A lysine near the end of a helix stands out at this site on phosphoribosyl-AMP cyclohydrolase, placing a positive charge beside a hydrophobic patch and the enzyme's N-terminus.

Target sequence: MIDLDTLKYENGLILAVVQDQKSREVLMCAYMNREALEKTVKTGIAHFWSRSRKQLWKKGETSGHLQKVKEIRIDCDMDSVLLLVEQVGGACHMGYRSCFYRNLKGEVVGEKVFEPKDVY

Starting nanobody: DVQLVESGGGLVQAGGSLRLSCAASGFTLSEYNMYWGRQAPGKGREWVSGIYALFDATAYASSVKGRFTISRDNAKNTLYLQMNNLKPEDTALYYCVKELRPGGYYYYDPEDNVYWGQGTQVTVSS

Predicted starting complex, target first:
């Protein structure tokens, strides 16, 4: 049983890596503050902290593309978490399954799974 | 019928320890988010600690972090709060708190739908 208050937050934040629990695809990375992690654990739905908007956000709240968290793993230094999720729709607001949809050459290598205009 | 029966409170000297128990009946305790809350004289209710059903995670108010430990025994359907290094500021009526719905995937936080026990008094003398 893990105590959420023993994790190593840096400036109130911990890095979350989000991975599809079935395909093992990395879907996104985002930051959580203590409140975001607690709401994630309480509701089973991924919540993050937006550094740019300085606010909590529930992943998929607008789109319905929720991330249902099936397992939470903690890295060896206790300063990041891995969220193994069931991803509804796509993780990327641009319509891709994963936010990591481009390579360094700028080529689209990710699967597009919805049109943003149909959701947003 | 849902029942929460708190026990283990009492008078204790500062620096001492107490273990609170909350015997639950009418539901399977491990399926619900469960909390300990307290109310000091003349003050509002304060969340103290929680145990979350989906991931068996625990969390604590900053005022009790490192001194209190929440746990449960699923075979006995009982929630515990081990309180160590007690301070006069910990004097309060302590409540076992149950969310009305089982732990699960909720679009909105069901924060206002809880069931409270009757409480057990903890008094810490200096």
């Amino acid at each position: 049983m893990i105590d959420l208050d023993t994790l190593k937050y840096e400036n109130g934040l911990i890095l979350a890596v989000v991975q599809d629990q079935k395909s093992r695809e990395v879907l996104m990375c985002a930051y959580m503050n203590r409140e975001a992690l607690e709401k994630t654990v309480k509701t089973g739905i991924a919540h993050f902290w937006s550094r740019s908007r300085k606010q909590l956000w529930k992943k998929g709240e607008t789109s319905g593309h929720l991330q249902k968290v099936k397992e939470i793993r903690i890295d060896c230094d206790m300063d990041s978490v891995l969220l193994l999720v069931e991803q509804v729709g796509g993780a990327c607001h641009m319509g891709y399954r994963s936010c990591f949809y481009r390579n360094l050459k700028g080529e689209v290598v990710g699967e597009k799974v919805f049109e943003p205009k149909d959701v947003y | 019928d849902v029942q929460l029966v708190e026990s283990g409170g009492g008078l204790v000297q500062a620096g001492g320890s107490l273990r609170l128990s909350c015997a639950a009946s009418g539901f399977t305790l491990s399926e619900y988010n469960m909390y300990w809350g307290r109310q000091a004289p003349g003050k509002g209710r304060e969340w103290v600690s929680g145990i979350y059903a989906l991931f068996d995670a625990t969390a604590y108010a900053s005022s009790v972090k490192g001194r209190f430990t929440i746990s449960r025994d699923n075979a006995k359907n009982t929630l515990y709060l081990q309180m160590n290094n007690l301070k006069p500021e910990d004097t309060a009526l302590y409540y076992c708190v149950k969310e009305l719905r089982p732990g699960g995937y909720y679009y909105y936080d069901p924060e206002d739908n809880v069931y409270w026990g009757q409480g057990t008094q903890v008094t810490v003398s200096s």

All structures and changes in binding described here were computed, not measured. Numbering runs sequentially along each chain and follows no antibody scheme.

That lysine, target K42, initially formed salt bridges with E99 and D109 in the binder's CDR3. From CDR2, Y52, F55 and A57 gathered around target V41, while T58 lay along the target's N-terminus. Each candidate was made from the parent sequence, meaning the best design so far, and compared with it.

## Candidate 1

F55->L/A59->D scored far below the starting nanobody. In CDR2, F55 had rested against target V41, V69 and I72, while A59 only grazed target D5 and R34. The variant could not be placed reliably, so the effects of the lost ring and the added charge remained unresolved.

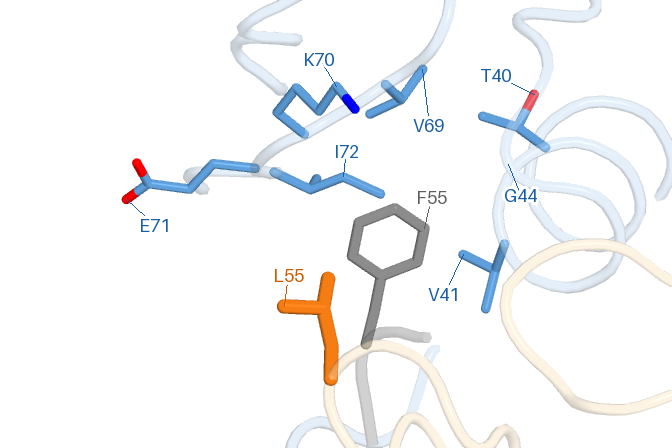
F55->L overlaid on the parent's pose near target V41, V69 and I72, with the old side chain gray, the new one orange and target residues blue. Here and below, any dashes link polar atoms that lie close in one sampled model; some don't hold up in repeat predictions, and the text doesn't count them.

## Candidate 2

F55->S/Y106->F underperformed badly in silico. No dependable binding mode emerged. A small, polar serine would plausibly leave the hydrophobic patch under F55 uncovered, although the change at CDR3's Y106, whose backbone had hydrogen-bonded to that of target T43, may also have mattered.

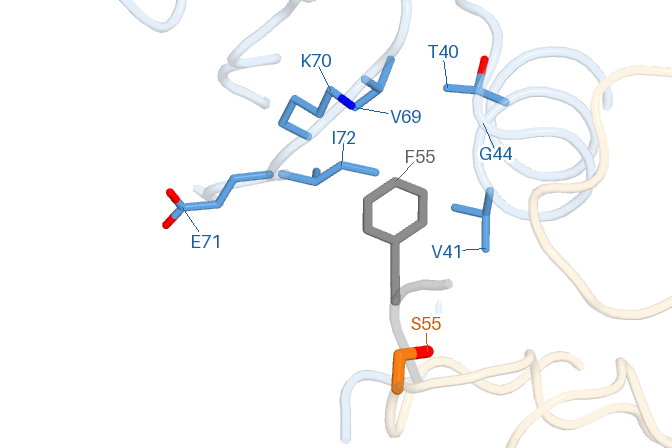
F55->S superimposed on the parent's pose, beside target V41, V69 and I72.

## Candidate 3

With Y52->H/Y105->V, the design scored far below its parent. Binder Y52 had hydrogen-bonded to target E38 and leaned against V41 and K42. Binder Y105 had covered target G44, I45, K68 and V69, bonding to the V69 backbone. Both replacements were shorter and perhaps could not span these surfaces, but the variant's placement was uncertain.

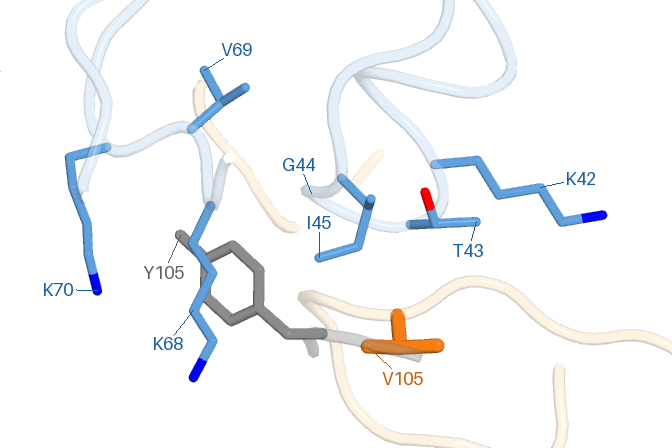
Y105->V overlaid on the parent's pose, with target G44, I45, K68 and V69.

## Candidate 4

F55->M/Y108->D underperformed the parent in silico. Methionine kept position 55 hydrophobic but exchanged a flat ring for a flexible chain, while aspartate replaced a CDR3 tyrosine that had merely brushed target K58. Without a trustworthy pose, neither mutation could be singled out.

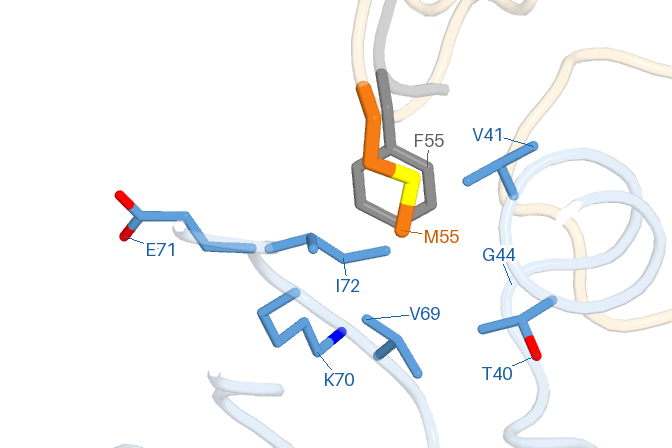
F55->M beside target V41, V69 and I72.

## Candidate 5

The single mutation Y52->G scored far below the parent. Glycine removed both the ring lying against target E38, V41 and K42 and the hydroxyl available to E38, and it may have loosened CDR2. The complex was not reliably predicted, but the loss suggested that this tyrosine was an anchor.

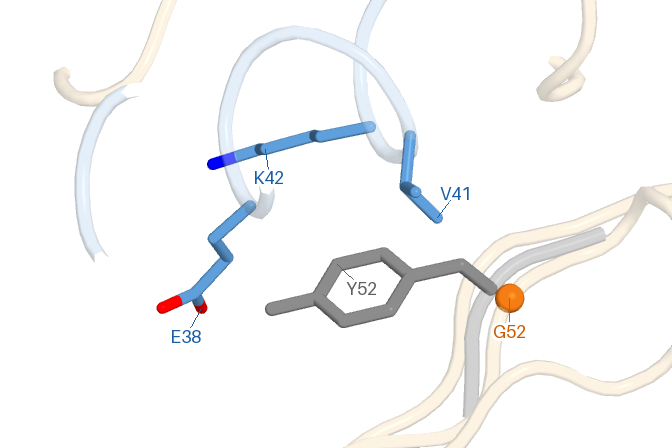
Y52->G laid over the parent's pose, facing target E38, V41 and K42.

## Candidate 6

Y35->N also underperformed by a wide margin in silico. This CDR1 tyrosine had made only glancing contact with target K42, too little to explain the result, and the variant had no convincing pose. The ring may have supported the binder's own loops.

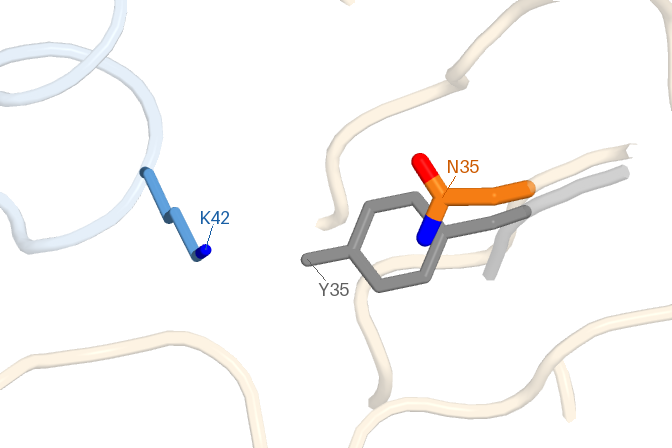
Y35->N near target K42.

## Candidate 7

T58->I scored above the starting nanobody and became the parent sequence. This CDR2 position kept its backbone hydrogen bonds to target I2 and L4, and its packing extended from target M1 to include D3. Binder D56 also gained a backbone bond to target I2. Isoleucine, branched like threonine, suits an extended backbone, and its larger nonpolar surface probably fitted the N-terminal segment more closely.

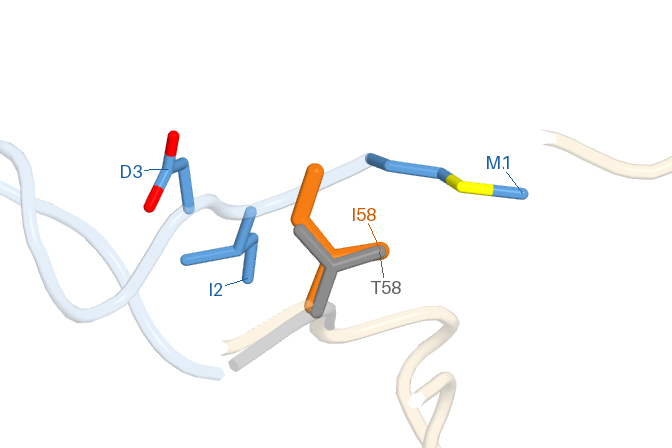
T58->I alongside target M1, I2 and D3.

## Candidate 8

F55->Y/E99->S scored far below the new parent. It added a hydroxyl to the ring facing target V41, V69 and I72 and removed an acid paired with target K42. Either could have been costly, and the modelled complex was too uncertain to distinguish them.

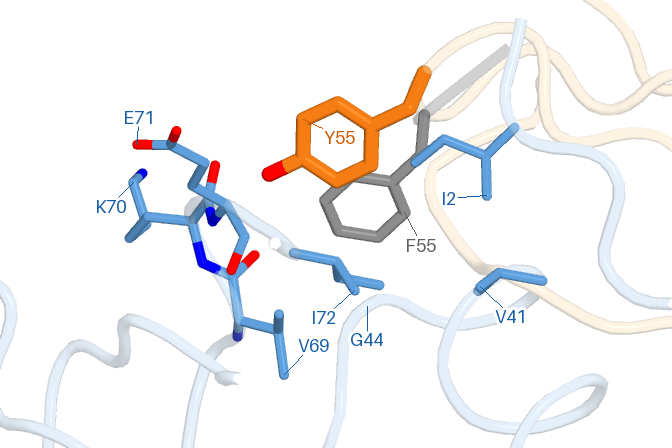
F55->Y superimposed on the parent's pose, near target I2, V41, V69 and I72.

## Candidate 9

A57->V/G103->A outperformed the parent in silico, and both mutations were carried forward. Valine met the same target residues as alanine had, L4 and V41, possibly filling the space between them better. Position 103 in CDR3 had no lasting target contact before or after. In the framework, K65 gained a salt bridge to target D5, while Y60 lost its backbone hydrogen bond to that residue. The gain could be credited only to the pair.

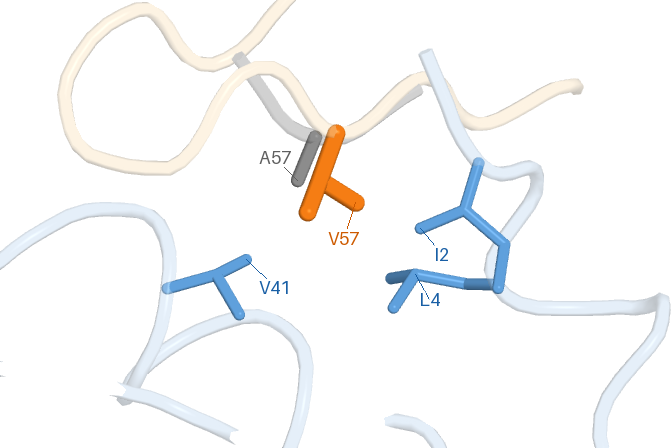
A57->V among target I2, L4 and V41.

## Candidate 10

P102->K/Y106->R scored above its parent, and both CDR3 mutations joined the parent sequence. K102, like the proline, made no steady contact with the target. R106 retained the packing against target T43 and formed a backbone hydrogen bond with it, but brought a positive charge close to target K42.

Binder Y107 gained contact with target I45, whereas binder N33 lost its hydrogen bond to the K42 backbone and K65 its salt bridge to target D5. A better-seated CDR3 may have outweighed these costs, though neither mutation was tested alone.

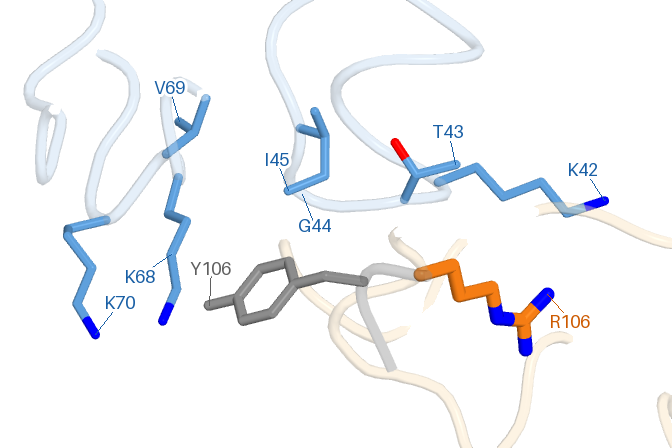
Y106->R next to target K42, T43 and I45.

## Candidate 11

E99->D/D109->Q underperformed in silico. Aspartate preserved the charge at binder position 99 but was one carbon shorter, and the salt bridge to target K42 dwindled to a faint contact. Binder D109 had by now no stable partner on the target, while glutamine there reached target K58. Lost reach at position 99 seemed the likelier cause.

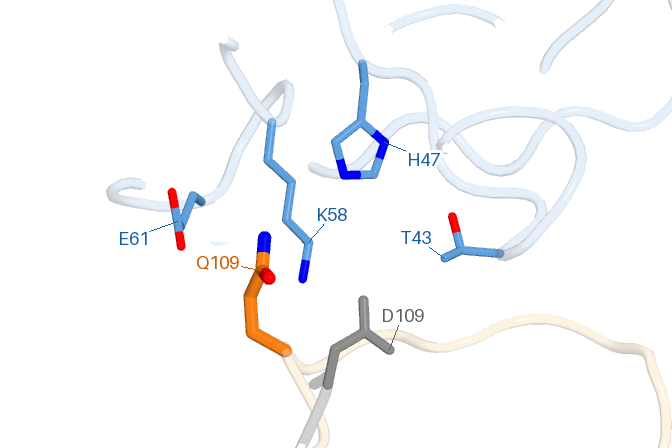
D109->Q with target T43, H47, K58 and E61.

## Candidate 12

On its own, E99->Q scored below the parent. Glutamine had glutamate's length without its charge, and it scarcely met target K42 where there had been a salt bridge. Together with the previous candidate, this suggested that the position needed both reach and negative charge.

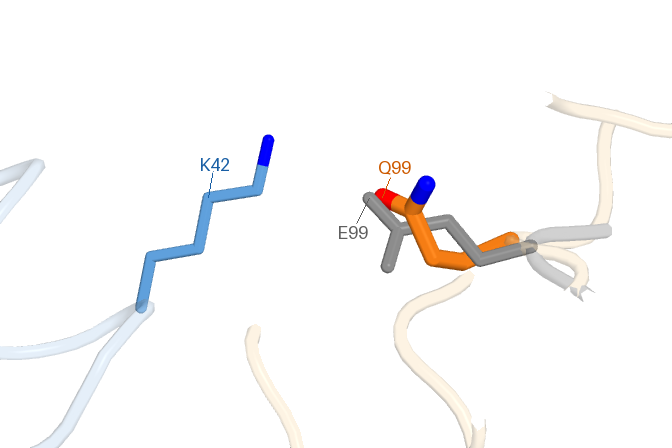
E99->Q opposite target K42.

## Candidate 13

D56->G/G104->D underperformed heavily in silico. Binder D56 had nestled against target M1, whereas glycine only skimmed M1 and I2. In CDR3, G104 had lightly touched target K42 and T43, and aspartate brushed T43 alone. Lost packing may have contributed, as may altered flexibility from adding a glycine to one loop and removing one from another.

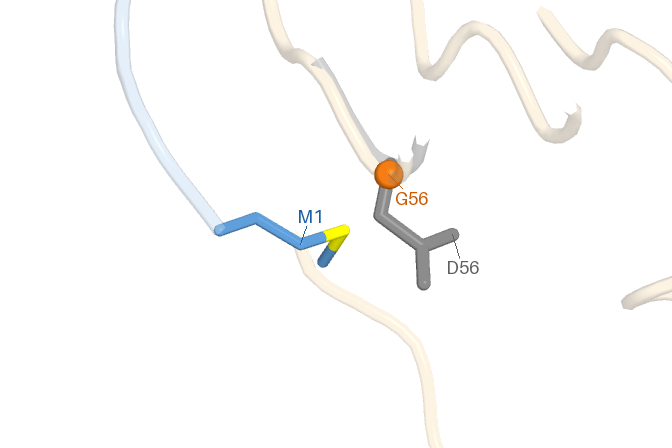
D56->G beside target M1.

## Candidate 14

The pair I58->K/D112->W scored far below the parent. The new lysine preserved the backbone bonds to target I2 and L4 and the contact with M1, but no longer lay against D3. In CDR3, D112 had by this stage formed a salt bridge with target K42, which tryptophan hardly touched. Either loss could have accounted for the drop.

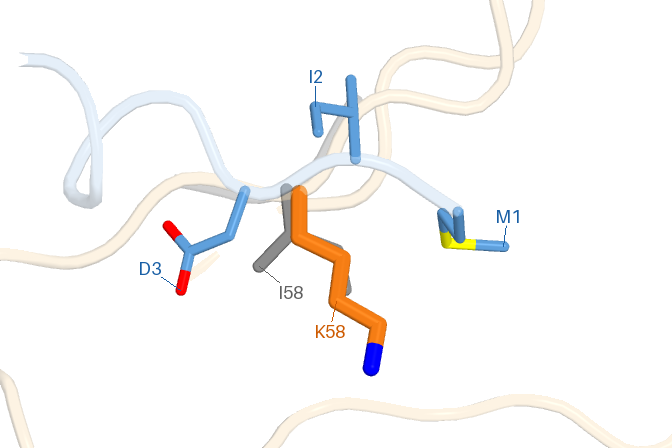
I58->K along target M1, I2 and D3.

## Candidate 15

F55->L, this time alone, scored far below the parent. Leucine still touched target V41, V69 and I72, and binder D56, Y60 and K65 even gained hydrogen bonds to the target's N-terminal segment, so the contacts did not explain the loss. Phenylalanine's broad ring probably filled the patch more completely, a reading consistent with the earlier substitutions here if tyrosine's hydroxyl, or its companion mutation, carried a separate cost.

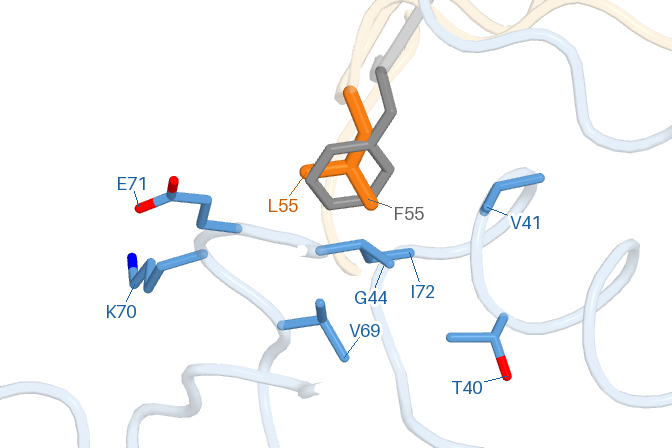
F55->L against target V41, V69 and I72.

## Candidate 16

D109->R/D112->Y underperformed the parent in silico. Binder position 109 had no persistent target contact with either side chain. Tyrosine at 112 lay against target K42 but could not reproduce aspartate's salt bridge. That loss, perhaps compounded by a more positive CDR3, was a plausible cause.

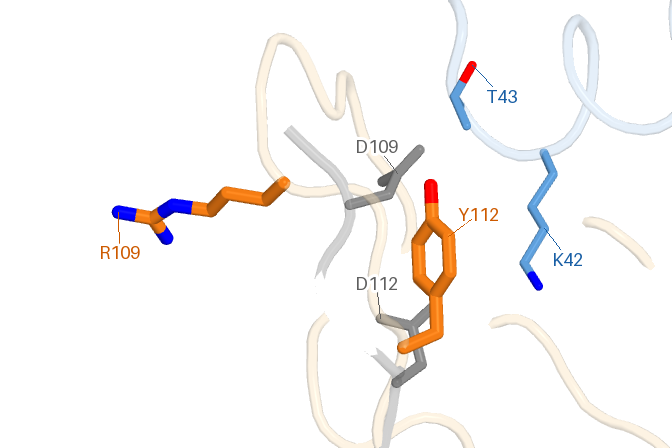
D112->Y and D109->R with target K42 and T43.

## Candidate 17

V57->T scored far below the parent. Threonine, nearly the same shape as valine, still sat against target L4 and V41. Elsewhere, binder N33 regained its bond to the target K42 backbone and binder Y107 lost contact with target I45. The likely penalty was burying a hydroxyl between two hydrophobic side chains that could not hydrogen-bond to it.

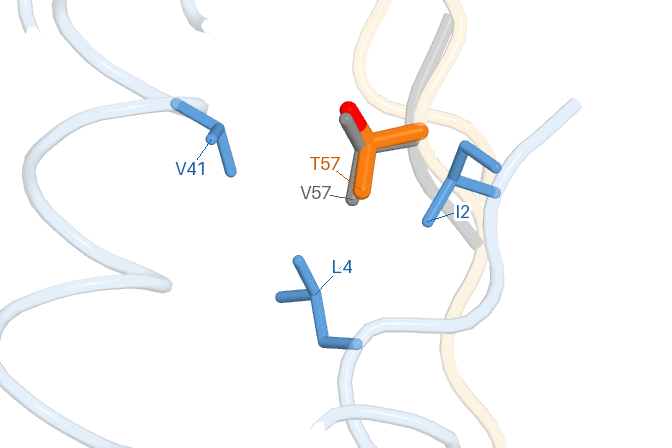
V57->T among target I2, L4 and V41.

## The resulting design

The best design overall was candidate 10, which carried A57->V/T58->I/P102->K/G103->A/Y106->R. It scored far above the starting nanobody, and its interface was predicted with confidence.

Final sequence: DVQLVESGGGLVQAGGSLRLSCAASGFTLSEYNMYWGRQAPGKGREWVSGIYALFDVIAYASSVKGRFTISRDNAKNTLYLQMNNLKPEDTALYYCVKELRKAGYRYYDPEDNVYWGQGTQVTVSS

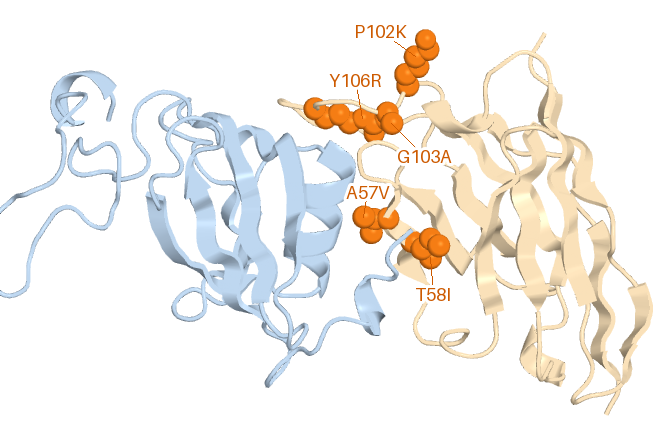
The whole final complex, with the target pale blue, the binder pale orange and side chains that differ from the start as orange spheres.

Against this target, the predictions favor a CDR2 that covers the hydrophobic patch closely: phenylalanine at 55 over target V41, V69 and I72, a small nonpolar residue such as valine at 57, and tyrosine at 52 reaching target E38. Isoleucine at 58 adds packing where the binder's backbone pairs with the target's N-terminus.

In CDR3, they favor acids around target K42, namely glutamate at 99 and probably aspartate at 112. Binder Y105 and Y107 cover the surface around target K68, and R106 sits against target T43, although their individual contributions were not isolated.

The predictions argue against losing the rings at binder positions 35, 52 and 55, placing a polar group at 57, or removing the charge at 99. Even conservative substitutions that touched the same target residues could sharply weaken predicted binding.